Student: The target is a phosphohistidine phosphatase from Gammaproteobacteria.

Target sequence: MKLFLLRHAKSAWRSFENDHDRALSERGLRDAKTLAEHISNSQISFSKILCSTAKRTKETLKIIKENSSYAFKDINYTENLYHASESIMRDIIEETQTDSLLIVSHNPSISGMISYLSGSQVYNFPTCVFACFSLDKKNIDKDVKTEYIIRPKEGKIISLI

Starting minibinder: DELLELLIIVIDFLDRLENGNSSSSDVTKKLQKMKKRTKNKKVKKAAIIVIDLKDDFYDDDDDDDEDEEEIQVFVPYLKKLKIDIDEIIDDES

Structure prediction before any mutation:
């Protein structure tokens, strides 16, 4: 199983509104587009996508979809990923039987899961971090391989490992 | 007890921001420790929300402190969360 963990791109702080509905900033839009181009150019595809209902996660995913050469057909938006704990996110990963899973969510759980699976001591990975793991879907603790942990920055893809 | 500790952390963070001190590292350490240790679902959820708000505001690509206008927009989000925590404490008393 390939597991992809994505923290949403940078949010805007333009005016007070409901946190759930805060949009991406201009930097966030550019970063999401840089990441989307990388995903498309690398021919990465997802069998299933689970995305938080927050606007910032939905907008990040929308940019990835719009810049992809693939049609992503199995997308579920769930409130369970909005401010999810690491234990909830782990349960979702274990319950989802697929070859390739993308989770689009928030800190701290995105960073906590990346740190746990990679053995990294970093617990606050940046916005738009995109991590890929190869793991056993029957036991996600066994034989985990970190394929990459990347982020867009100033129009380029940066490796964080 | 843990809800009151969380409320104190949020109040301290608000006081720092309103007095022009934008440091958040100590706040982050306290919240991460609380999130990891607590068995109270309400405390865990509130701590996660504060950390998400803080991490959304202080992204690592912003070496500069956020400008005063963005701080003024951020403060109401923390105040709303403070009110929500206060209401949970009152309901449990």
């Amino acid at each position: 199983m390939k597991l992809f963990l994505l923290r949403h791109a940078k949010s805007a702080w333009r005016s007070f509104e409901n946190d759930h509905d805060r949009a991406l900033s201009e930097r966030g839009l550019r970063d999401a587009k840089t990441l989307a181009e990388h995903i498309s150019n690398s021919q990465i595809s997802f069998s299933k996508i689970l995305c938080s209902t927050a606007k910032r996660t939905k907008e990040t995913l929308k940019i990835i979809k719009e810049n992809s050469s693939y049609a992503f057909k199995d997308i579920n938006y769930t409130e369970n990923l909005y401010h999810a704990s690491e234990s909830i996110m782990r349960d979702i990963i274990e319950e989802t039987q697929t070859d390739s899973l993308l989770i689009v969510s928030h800190n701290p759980s995105i960073s906590g899961m990346i740190s746990y699976l990679s053995g990294s001591q970093v617990y606050n990975f940046p916005t738009c971090v995109f991590a890929c793991f190869s793991l056993d879907k029957k036991n996600i603790d066994k034989d985990v391989k970190t394929e990459y942990i990347i982020r867009p920055k100033e129009g380029k893809i940066i490796s964080l490992i | 007890d843990e809800l009151l500790e969380l409320l104190i952390i949020v109040i301290d963070f608000l006081d720092r921001l309103e007095n022009g001190n934008s440091s958040s590292s100590d706040v982050t350490k306290k919240l991460q420790k609380m999130k990891k240790r607590t068995k109270n679902k309400k405390v865990k959820k509130a701590a996660i929300i504060v950390i998400d708000l803080k991490d959304d505001f202080y992204d690592d690509d912003d070496d500069d402190d956020e400008d005063e206008e963005e701080i003024q927009v951020f403060v109401p989000y923390l105040k709303k969360l403070k009110i929500d925590i206060d209401e949970i404490i009152d309901d449990e008393s």

Tutor: All the structures and effects we discuss are predictions from a model, unverified by measurement.

Student: The binder's K35, in helix 2, forms a salt bridge with the target's E86 and rests against its P108. Is K35Y predicted to be an upgrade or a downgrade for binding?

Tutor: An upgrade, and it becomes the current lead. Y35 hydrogen-bonds to E86 and still lies against P108. The ring probably offers proline a better surface than a flexible lysine does, while the hydroxyl keeps a polar link to the glutamate. Elsewhere, the binder's L53 and D56 gain contact with the target's W13.

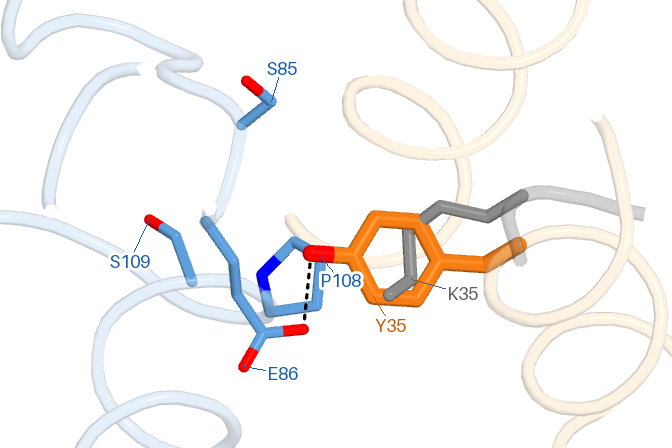
K35Y beside the target's E86 and P108, with the old side chain in gray, the new one in orange and target residues in blue. In every panel, a dashed line is a polar contact in that particular model; the text follows the consensus of the predictions, so the two can differ.

Student: The binder's Y77, in helix 4, sits among the target's W13, F16, E17, D19 and R22, and hydrogen-bonds to the backbone of S15 and E17. Is Y77F computed to be a favourable change?

Tutor: No, unfavourable, so Y77 stays. F77 keeps much of the packing, trading the target's F16 for N18, but the backbone hydrogen bonds disappear. The missing hydroxyl likely helps hold the ring against this polar loop.

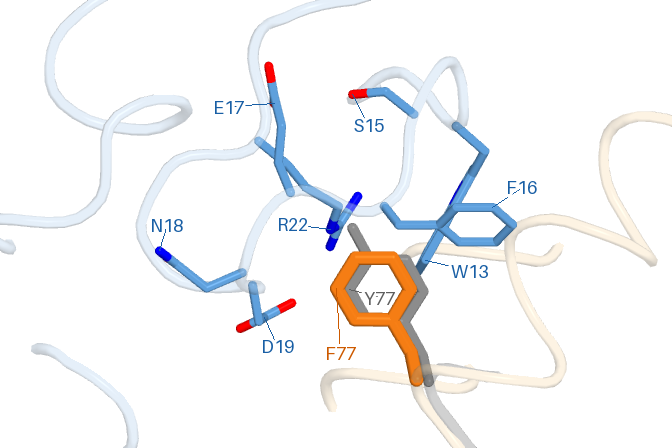
Y77F with the target's W13, S15, F16, E17, N18, D19 and R22.

Student: The binder's K29, in helix 2, has no lasting contact with the target. Should I expect K29L to bind better or worse than the current lead?

Tutor: Neither; the prediction is about the same, and K29 stays. Leucine finds no lasting partner either, so the swap from charged to greasy probably has little to act on.

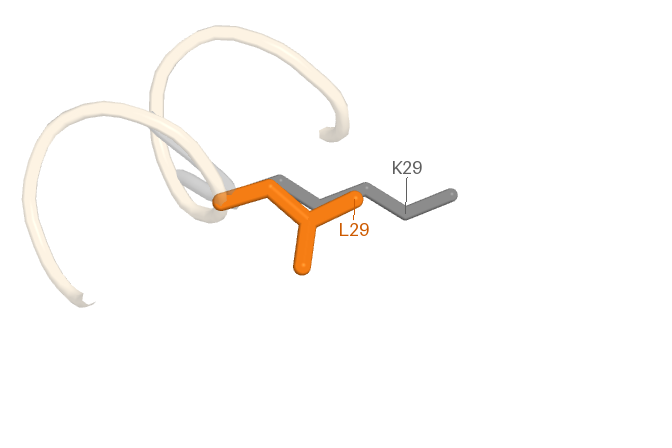
K29L, with no target residue near enough to draw.

Student: In helix 3, the binder's D52 forms a salt bridge with the target's R56 and both hydrogen-bonds to and presses against its H83. It also lies near the target's like-charged D19. Is D52M a predicted upgrade or downgrade?

Tutor: A large downgrade, and it is dropped. M52 still touches H83, but the salt bridge and hydrogen bond are gone. The binder shifts, and its Y35 loses the hydrogen bond to the target's E86. I infer that the carboxylate's polar partners are worth much more than relief from repulsion by D19.

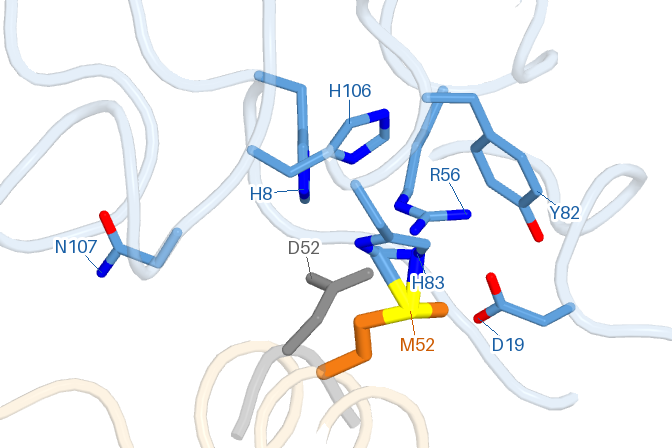
D52M among target residues including D19, R56 and H83.

Student: The binder's F57, also in helix 3, lies against the target's W13 and makes a backbone hydrogen bond to its K10. Does the model find F57I favourable?

Tutor: No, strongly unfavourable, so F57 remains. I57 holds no consistent contact, and the binder's neighbouring D55 and D56 lose links to the target's R7 and R56, respectively. Isoleucine is hydrophobic too, but its short, branched shape probably cannot replace a flat ring against tryptophan.

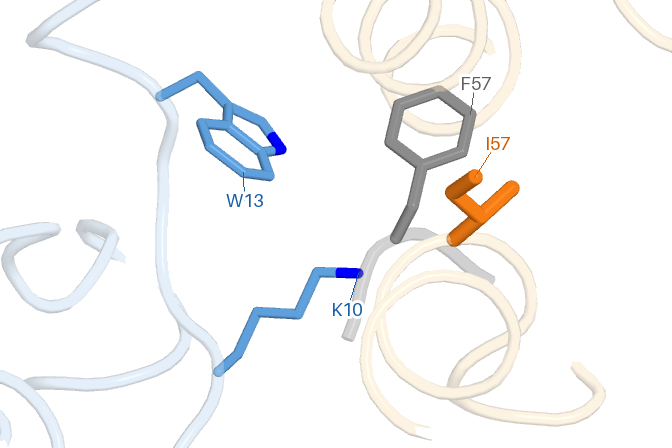
F57I beside the target's K10 and W13.

Student: The binder's P76, in helix 4, touches the target's F16. If I order P76Q, is it expected to bind better or worse than the current lead?

Tutor: Better; predicted binding improves, and the current lead becomes K35Y/P76Q. Q76 still touches F16, and the binder's K80 now does too. The binder's D59 also reaches the target's P126, and its E66 pairs with the target's K10. Proline lacks the backbone NH that a helix uses for hydrogen bonding, so replacing it may let helix 4 settle better against the target.

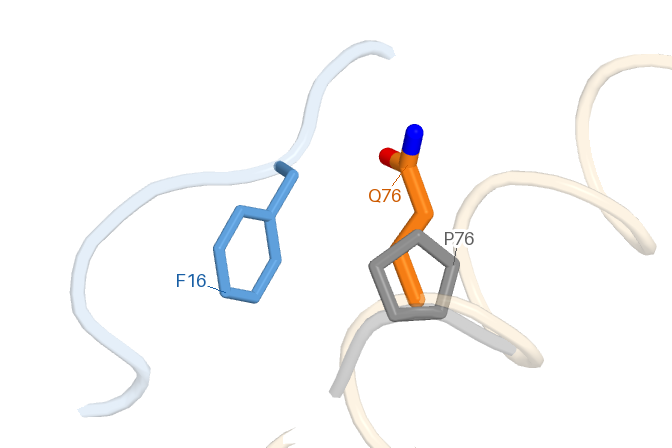
P76Q next to the target's F16.

Student: The binder's F74, in the same helix, packs against the target's W13. Is F74D an upgrade or a downgrade in the predictions?

Tutor: A large downgrade, and F74 is kept. The model cannot place this mutant on the target reliably, so I cannot describe new contacts. Putting a small, charged group where a ring met tryptophan probably sacrifices hydrophobic packing, and aspartate may also weaken the helix.

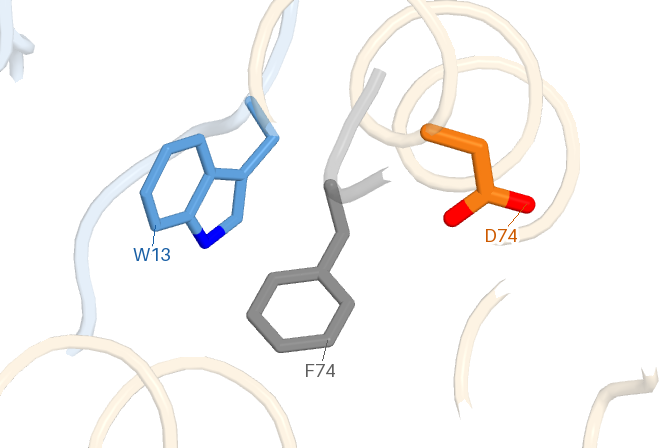
F74D next to the target's W13.

Student: What about the binder's K80 in helix 4, which now leans on the target's F16? Is K80Q predicted to be favourable?

Tutor: Neutral, neither favourable nor harmful, so K80 stays. Q80 leans on F16 as well. That suggests the contact depends on the carbon stretch both side chains share, with little need for the positive charge.

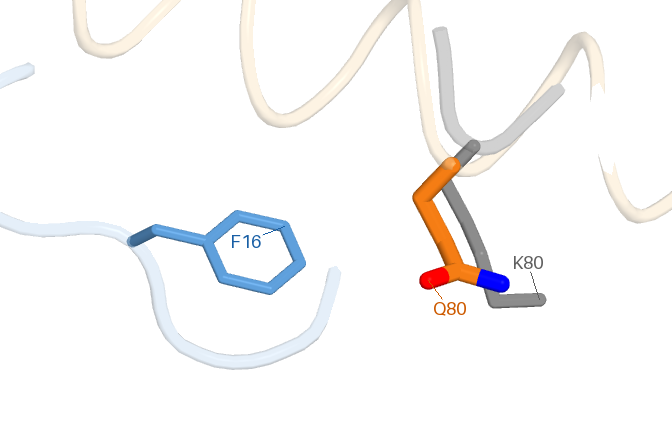
K80Q beside the target's F16.

Student: The binder's K29 still has no regular partner on the target. With P76Q in place, is K29L expected to bind better or worse than the current lead?

Tutor: Again about the same, and it is not carried forward. L29 now just grazes the target's Y123, probably too lightly to matter. The binder's Y35 loses its hydrogen bond to the target's E86, without a clear change in the prediction.

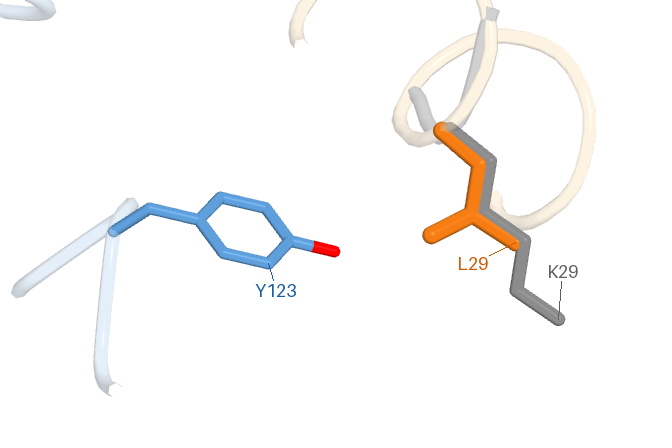
K29L near the target's Y123.

Student: The binder's I49, in helix 3, rests on the target's H83. Is I49Q a computed upgrade or downgrade?

Tutor: Neither; a sideways move, and I49 stays. Q49 rests on H83 too. Since a polar side chain serves about as well, this is probably not a tightly buried hydrophobic spot.

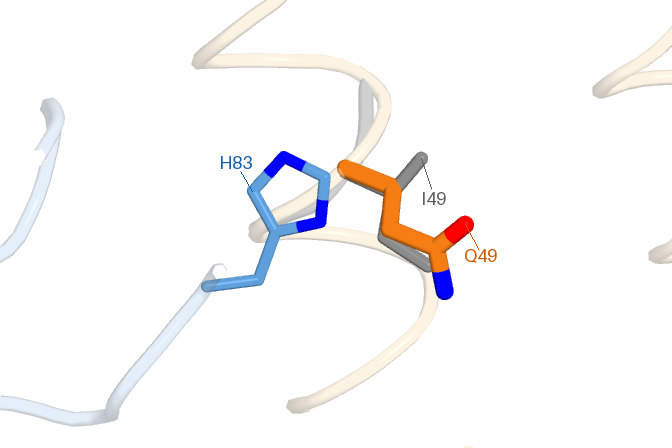
I49Q against the target's H83.

Student: The binder's D62, in the acidic loop after helix 3, forms a salt bridge with the target's K153. Is D62A favourable according to the model?

Tutor: It is neutral, and the current lead stands. A62 has no persistent contact, but the binder's D61 and D64 pick up salt bridges with the target's R27. With so many acidic residues in this loop, neighbours can apparently make up for the loss.

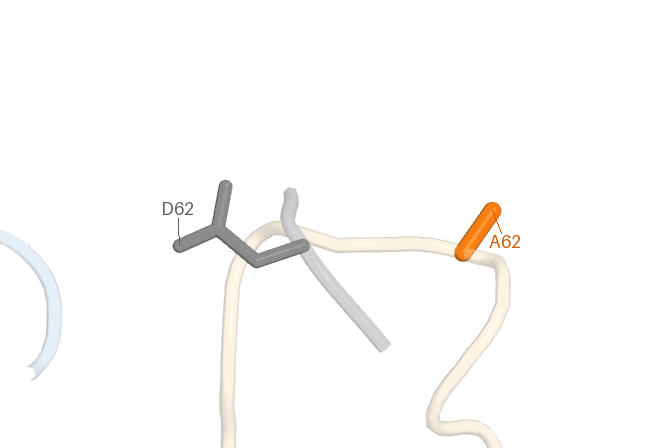
D62A, with the old binder overlaid on the new pose and no target residue near enough to draw.

Student: Back to the binder's I49 and its contact with the target's H83. Should I expect I49L to bind better or worse than the current lead?

Tutor: Neither, it is predicted to be about the same, and is not adopted. L49 keeps the H83 contact, so the position of the branch seems unimportant. The binder's D56 gives up a hydrogen bond to the target's S11 and gains links to R7 and H8, with no evident net benefit.

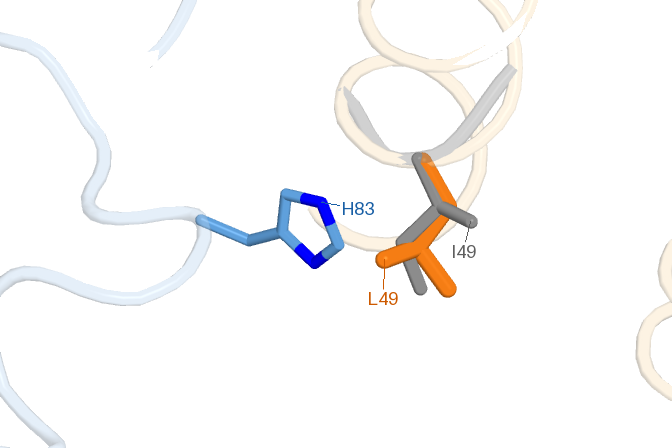
I49L against the target's H83.

Student: And I49V, which shortens that binder side chain on the target's H83? Is it a predicted upgrade or downgrade?

Tutor: Another sideways move, leaving I49 in place. Valine still reaches H83, and the binder's D56 changes partners much as it does with leucine. Taken together, the edits here suggest a loose contact that tolerates modest changes in size, shape and polarity.

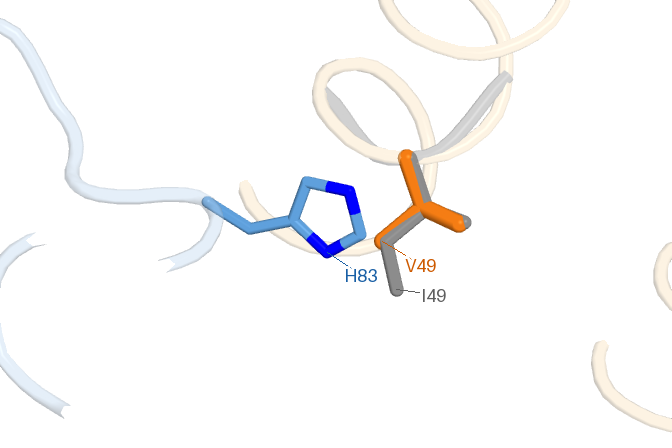
I49V against the target's H83.

Student: The binder's Q32, in helix 2, lies against the target's Y123. Is Q32N computed to be a favourable change?

Tutor: Neutral, so Q32 is retained. Asparagine carries the same amide on a chain one carbon shorter, and only brushes Y123. The original contact therefore seems to contribute little.

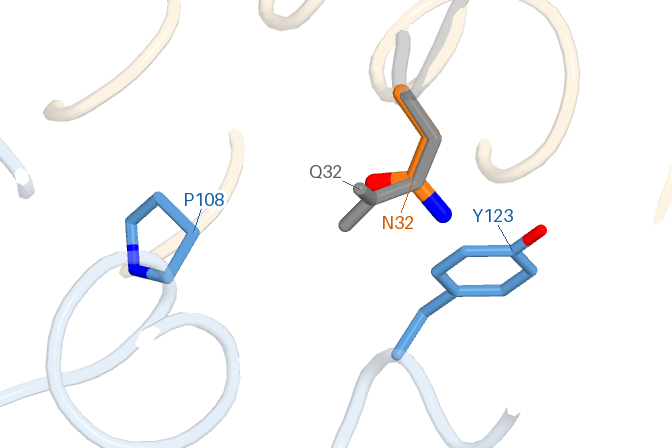
Q32N with the target's P108 and Y123.

Student: Consider again the binder's F57, with its ring on the target's W13 and its backbone bonded to the target's K10. Is F57W expected to bind better or worse than the current lead?

Tutor: Neither; predicted binding is about the same, and F57 stays. W57 keeps the packing on W13, although the backbone hydrogen bond to K10 goes. Isoleucine loses both and fares far worse, which points to the aromatic contact as the more important feature.

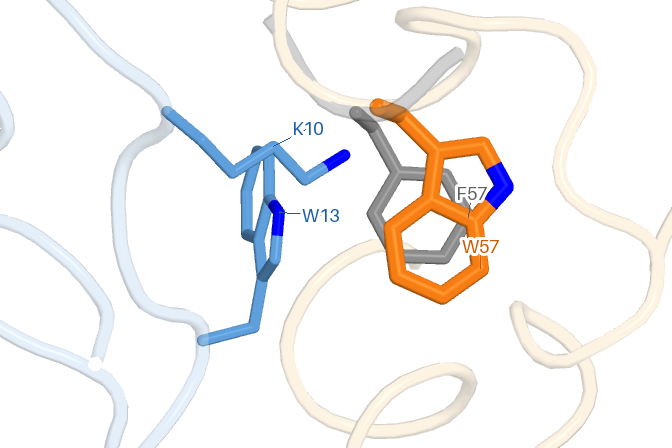
F57W beside the target's K10 and W13.

Student: Which design comes out best overall?

Tutor: The K35Y/P76Q mutant, which is predicted to bind far better than the starting design, with a confidently modelled interface.

Its sequence is: DELLELLIIVIDFLDRLENGNSSSSDVTKKLQKMYKRTKNKKVKKAAIIVIDLKDDFYDDDDDDDEDEEEIQVFVQYLKKLKIDIDEIIDDES

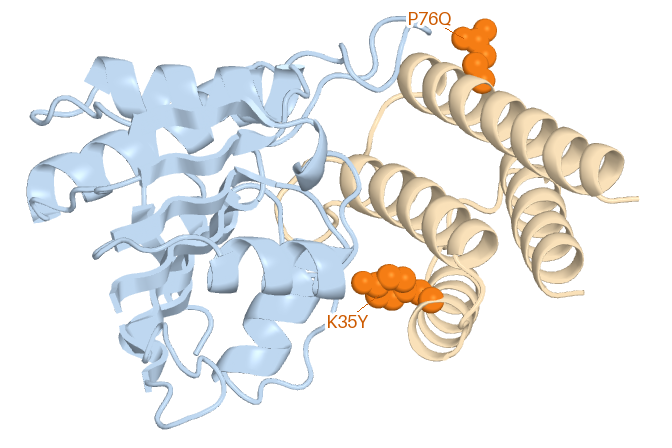
The final complex, with the target in pale blue, the binder in pale orange and the side chains that differ from the start as orange spheres.

Student: So what does this target want from a binder?

Tutor: The predictions favour aromatic rings around the target's W13. That means phenylalanine or tryptophan at binder position 57, phenylalanine at 74, and tyrosine at 77, whose hydroxyl can reach the target's loop backbone.

They also favour aspartate at binder position 52, facing the target's R56 and H83, and tyrosine at 35, spanning the target's E86 and P108. At binder position 76, beside the target's F16, glutamine is preferred to proline. The binder's D55, D56 and D59 add polar contacts around the target's N107, R22 and T127, respectively, though no edit tests them directly.

Binder positions 29, 32, 49, 62 and 80 tolerate the substitutions tried, with no predicted gain. What the predictions advise against is replacing the ring at 57 with a branched aliphatic chain, putting an acid at 74, removing the hydroxyl at 77, or trading the carboxylate at 52 for a nonpolar side chain.